The target is a bacterial putative pre-16S rRNA nuclease.

Target sequence: MRLMGLDVGDKRIGVALSDEGAIIATPKETLERRGNRKDIAHLLELARIEDVAEILVGMPLSLDGSEGPQAKKIGRFIEALREATELTVTTWDERFTTVGAERALLEADMSRAKRKQTIDKVAAALILQGYLDSRST

Starting minibinder sequence: MTLDEMIDKFFELDEEIGKILSANTPEGLKKILERLEYLLEAKEKAIELLREMLESGEIEDEEEREDIEFKLVVVEMMYEVHMFQYEHVKRKLQ

Every structure and binding outcome here is a prediction, with no laboratory measurement behind it.

What happens when the binder changes from D to N at position 67, where D67 rests against the target's R115 and forms a salt bridge with it?

Result: The variant scores far below the starting design, which remains the baseline, and the complex can no longer be modelled reliably. N is close to D in size but uncharged, so the pairing with R115 probably needs the negative charge.

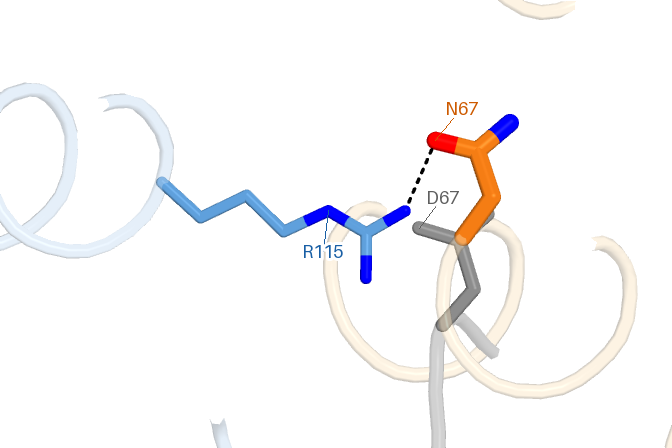
D to N at position 67 is shown beside the target's R115, with the old side chain gray, the new one orange and target residues blue. In every panel, a dashed line is a polar contact in that particular model; some don't hold up in repeat predictions, and the text doesn't count them.

L29, in the binder's second helix, lies against the target's I23. What does L to T at position 29 do?

Result: The mutation is predicted to diminish binding sharply, leaving no dependable placement for the binder. The shorter, more polar T may cover I23 poorly, and it is also less suited to a helix.

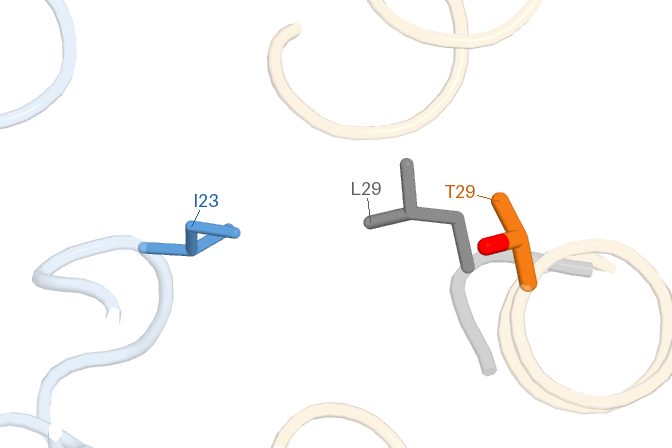
L to T at position 29 is shown with the target's I23.

The binder's Q85 contacts the target's I24 and hydrogen-bonds to Q129 and the backbone of A25. How does Q to F at position 85 fare?

Result: It is predicted to be strongly deleterious, and the binding arrangement becomes uncertain. An F side chain cannot make those hydrogen bonds, and its ring may be too bulky for the site.

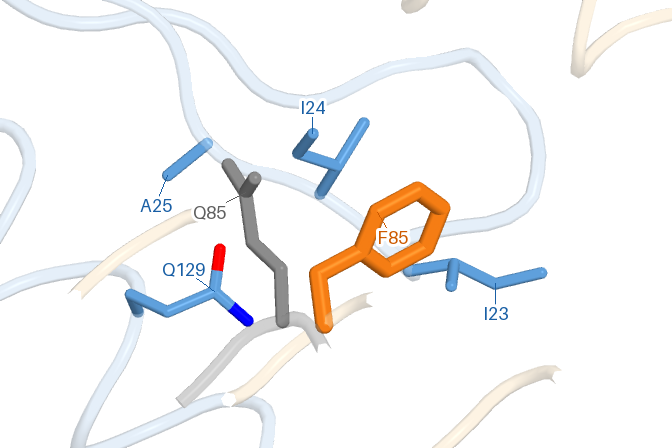
Q to F at position 85 is shown among the target's I23, I24, A25 and Q129.

What about E to D at position 63, where the binder's E63 forms a salt bridge with the target's R112?

Result: This variant scores below the baseline. D63 only grazes R112 and R115, although the binder's E66 gains a salt bridge with R115 and its I17 meets the target's I24. The charge is unchanged, so the shorter reach is the likely problem.

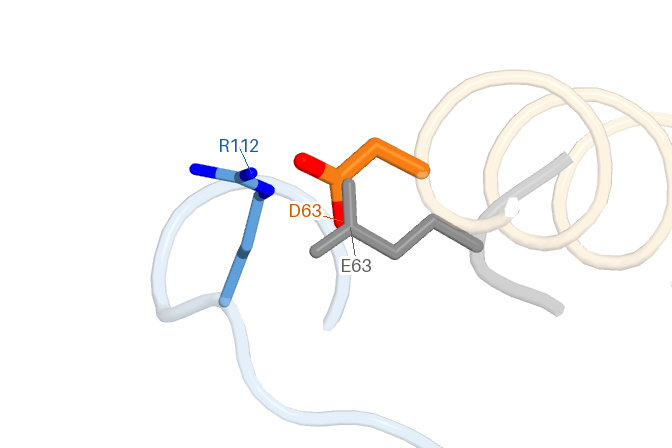
E to D at position 63 is shown near the target's R112.

G18, in the binder's first helix, just brushes the target's D19. What follows from G to L at position 18?

Result: The mutation is predicted to diminish binding. L18 presses against D19, and the binder's L21 and M78 pick up the target's I24 and V122, respectively. However, the binder's I32 loses I24 and its Q85 loses the hydrogen bond to Q129. A large nonpolar group beside an acid may push the interface out of position.

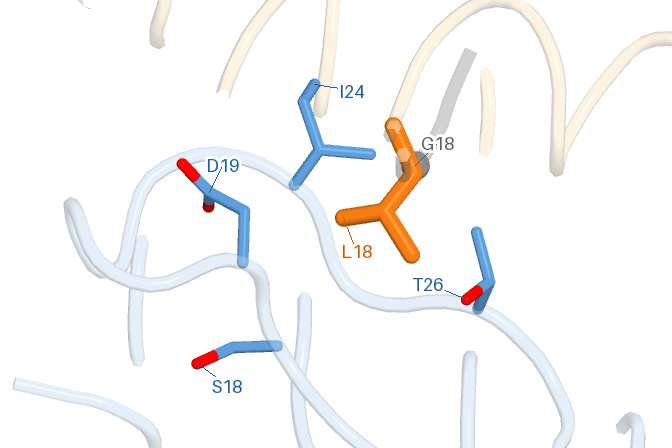
G to L at position 18 is shown with the target's S18, D19, I24 and T26.

What is the effect of D to S at position 14, where the binder's D14 makes only light contact with the target's T26?

Result: The variant falls far below the baseline, with no trustworthy model of the complex. So faint a contact does not explain a loss this large.

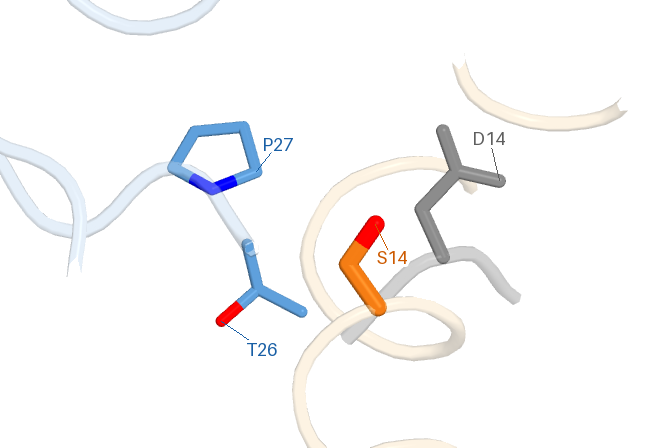
D to S at position 14 is shown near the target's T26 and P27.

E87, in the binder's third helix, has no consistent contact with the target. What does E to S at position 87 bring?

Result: It is predicted to boost binding, and this variant becomes the baseline. S87 sits lightly against the target's D133, which now also contacts the binder's F84 and accepts a backbone hydrogen bond from its R91. The binder's I17 replaces I32 against the target's I24. Removing a negative charge near D133 plausibly lets this end of the helix settle closer.

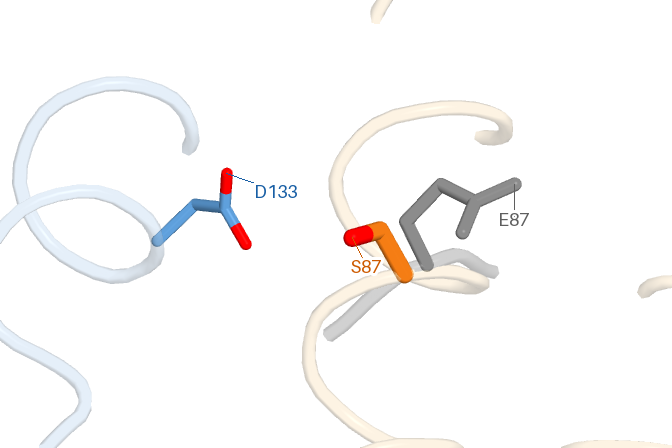
E to S at position 87 is shown beside the target's D133.

How does S to E at position 22 compare, in a binder loop where S22 makes no lasting target contact?

Result: The mutation is predicted to be neutral and is not kept. E22 finds no steady partner either, which probably explains the tolerance, though the binder's I32 regains the target's I24.

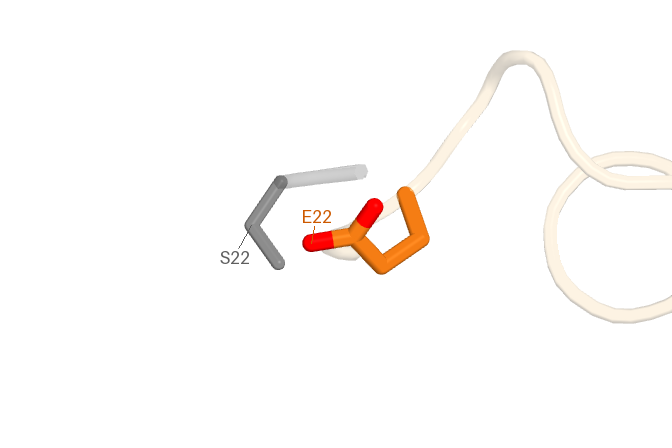
S to E at position 22 is shown with no target residue close enough to draw.

The binder's E76 lies close to the target's E102, which has the same charge. What happens with E to K at position 76?

Result: The variant scores above the baseline and takes its place, so S87 and K76 both carry forward. K76 lies against the target's V99 and E102 and forms a salt bridge with the latter. Turning repulsion into attraction is the likely benefit, even as the binder's F11 loses the target's K121.

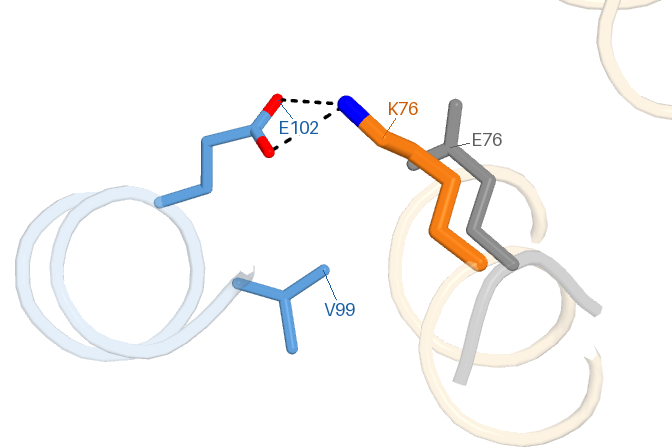
E to K at position 76 is shown with the target's V99 and E102.

In this baseline, the binder's V74 only skims the target's T118 and I119. What does V to S at position 74 do?

Result: It is predicted to be highly deleterious. S74 keeps just a faint contact with I119. The binder's F11 loses the target's T118 and V122, and its I17 loses I24, despite new contacts from binder residues I32, E66 and M78. A small polar side chain probably leaves this largely nonpolar patch underfilled.

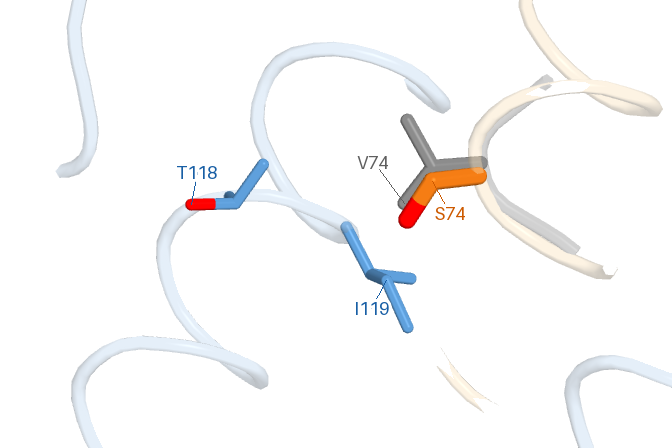
V to S at position 74 is shown beside the target's T118 and I119.

The binder's F84 spans the target's L126, Q129, G130 and D133. How does F to R at position 84 turn out?

Result: This variant scores below the baseline. R84 retains L126 and G130 but makes no salt bridge with D133. The binder's F11 and V74 gain contacts, while its E63 loses a salt bridge to the target's R115, its E80 loses T97, and its H88 loses a backbone hydrogen bond to D133. A flat ring seems to cover this surface better than a flexible, charged chain.

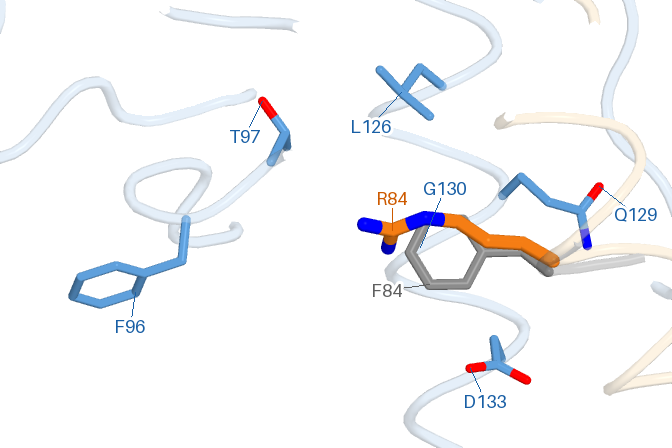
F to R at position 84 is shown among target residues including L126, Q129, G130 and D133.

What about V to L at position 74, given the light contact between the binder's V74 and the target's T118 and I119?

Result: The mutation is predicted to be beneficial, and L74 joins S87 and K76 in the baseline. It sits firmly against T118 and I119 and also reaches the target's V122. Together with the S variant, this suggests a space that rewards a longer hydrophobic side chain.

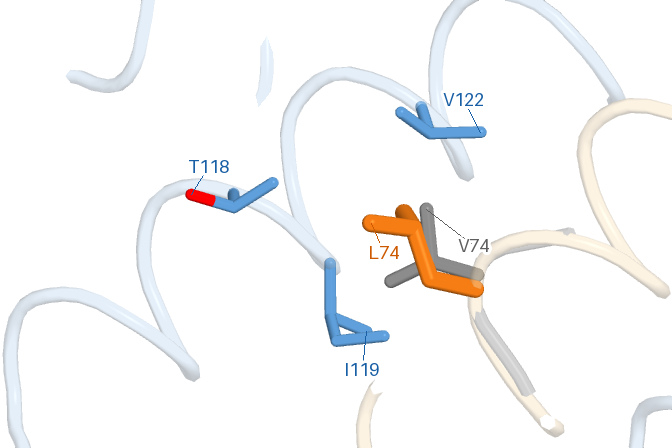
V to L at position 74 is shown with the target's T118, I119 and V122.

The binder's H88 contacts the target's I23, L132 and D133, hydrogen-bonds to the backbones of A22 and L132, and makes a backbone hydrogen bond with D133. What comes of H to V at position 88?

Result: The variant scores far below the baseline. V88 still meets I23 and D133, but the hydrogen bonds disappear. The binder's Q85 also loses its hydrogen bond to the target's Q129 and its K76 loosens against E102, while its V81 gains A125. The polar ring of H probably ties the target's loop and helix together in a way V cannot.

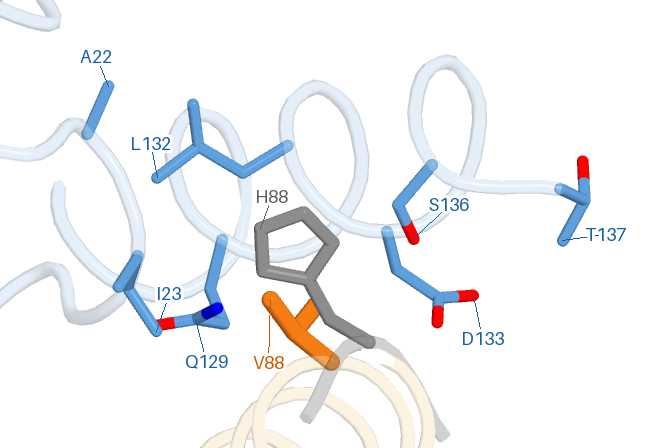
H to V at position 88 is shown among target residues including A22, I23, L132 and D133.

The binder's G18 now brushes the target's D19 and I24. What is the effect of G to A at position 18?

Result: It is predicted to be neutral, so G stays. A18 makes only slight contact with the target's I24 and T26. There appears to be room for a methyl group here, though not for the bulk of L.

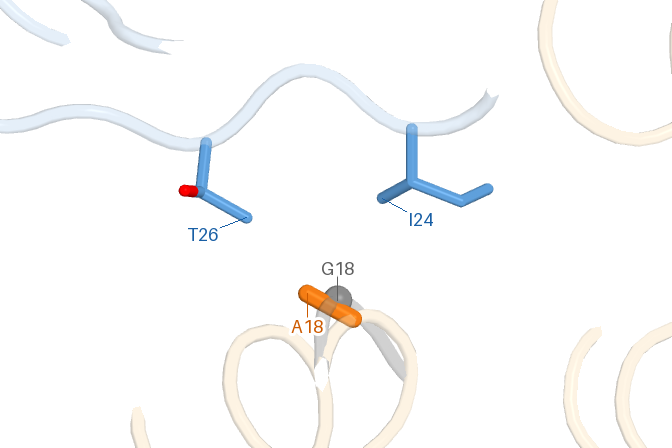
G to A at position 18 is shown near the target's I24 and T26.

How does V to I at position 81 fare, where the binder's V81 rests on the target's L126 and Q129?

Result: The variant scores about level with the baseline and is set aside. I81 keeps both contacts and adds the target's A125. Either branched, nonpolar residue seems to cover the site adequately.

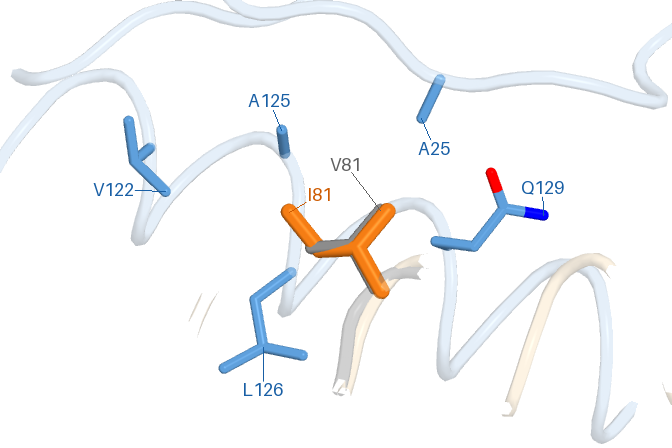
V to I at position 81 is shown among target residues including A125, L126 and Q129.

The binder's E80 touches the target's T97, T98 and L126, with hydrogen bonds to T98 and to the backbones of T98 and V99. What does E to Q at position 80 change?

Result: Predicted binding is essentially unchanged, and E stays. Q80 gives up T97 and the backbone bonds but still contacts L126 and hydrogen-bonds to T98. Length and polarity may matter more here than charge.

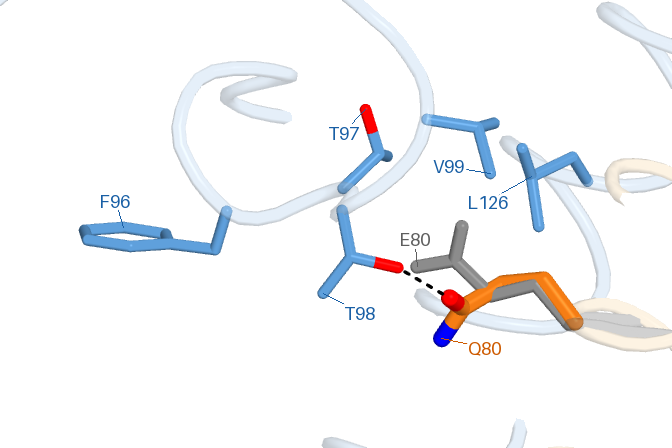
E to Q at position 80 is shown with target residues including T97, T98, V99 and L126.

What does S to E at position 22 do on the current baseline, where the binder's S22 still has no regular target partner?

Result: It is again predicted to be neutral and is not adopted. E22 also stays clear of the target, consistent with a loop position outside the interface.

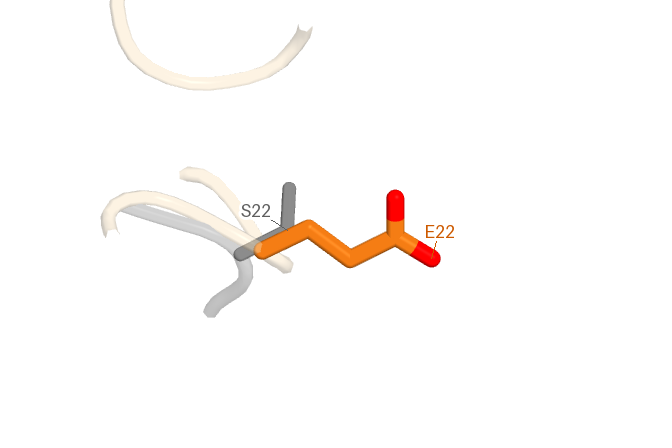
S to E at position 22 is shown without any target residue in drawing range.

The binder's E69 lightly touches the target's L106. What happens with E to H at position 69?

Result: The mutation is predicted to diminish binding greatly. H69 grazes the target's L106 and D109, and the binder's F70 gains M110. Farther along, the binder's E80 loses close contact with the target's T97 and T98, including its bond to the T98 backbone. The helix may shift, but the local contacts do not account for so large a drop.

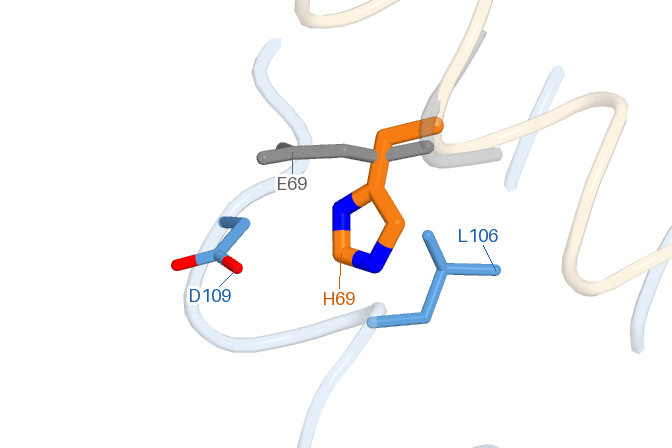
E to H at position 69 is shown near the target's L106 and D109.

How does I to V at position 17 compare, where the binder's I17 leans on the target's I24?

Result: The variant scores about the same as the baseline, which keeps I17. V17 preserves the contact with I24, so the extra carbon seems to contribute little.

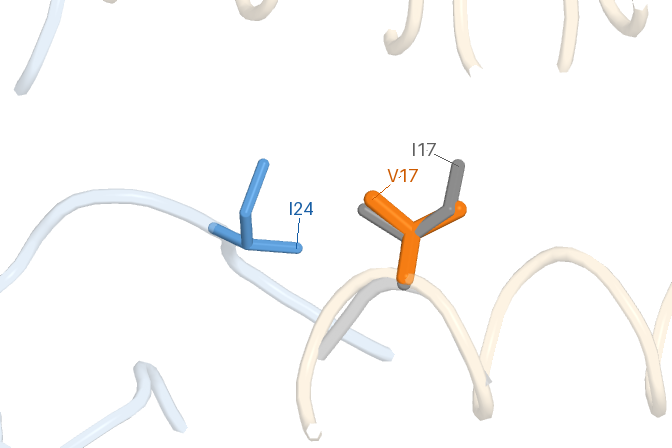
I to V at position 17 is shown beside the target's I24.

The best design overall carries E to S at position 87, E to K at position 76 and V to L at position 74. It scores far above the starting design, and its interface is modelled with confidence.

Final minibinder sequence: MTLDEMIDKFFELDEEIGKILSANTPEGLKKILERLEYLLEAKEKAIELLREMLESGEIEDEEEREDIEFKLVLVKMMYEVHMFQYSHVKRKLQ

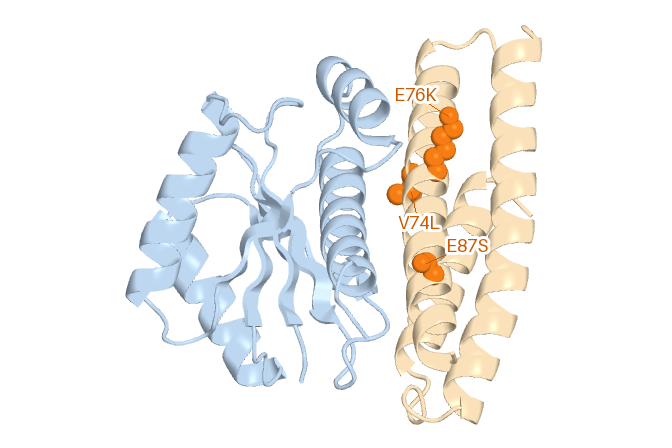
The whole final complex is shown with the target pale blue, the binder pale orange and the side chains that differ from the start as orange spheres.

For this target, the predictions favor a long binder helix, here the third, with a hydrophobic middle. The binder's F70, L74, M77, V81 and F84 cover the target's helical face from T118 to G130, helped by F11 from the first helix. Position 74 does best with L among the residues tried, position 81 accepts V or I, and position 84 prefers F to R. The target's I23 and I24 also take nonpolar partners: L at binder position 29, and I or V at 17.

Around that core, the predictions favor matched charges and hydrogen bonds. The binder's E63 and D67 pair with the target's R112 and R115, and its K76 with E102. A small, uncharged S87 suits the target's D133, hydrogen-bonding to it in the final model while the binder's R91 supplies a salt bridge. Binder residues Q85 and H88 appear to anchor the target's backbone around A22 and A25, and position 80 takes E or Q against T98.

The changes to avoid, on these predictions, are placing acids near the target's E102 or D133, shortening the binder's E63, neutralizing its D67, and replacing its Q85 or H88 with nonpolar residues. Small polar side chains at binder positions 29 and 74 and bulk at 18 are also disfavored. The binder's D14 and E69 are worth keeping despite their faint contacts, whereas loop position 22 tolerates either S or E.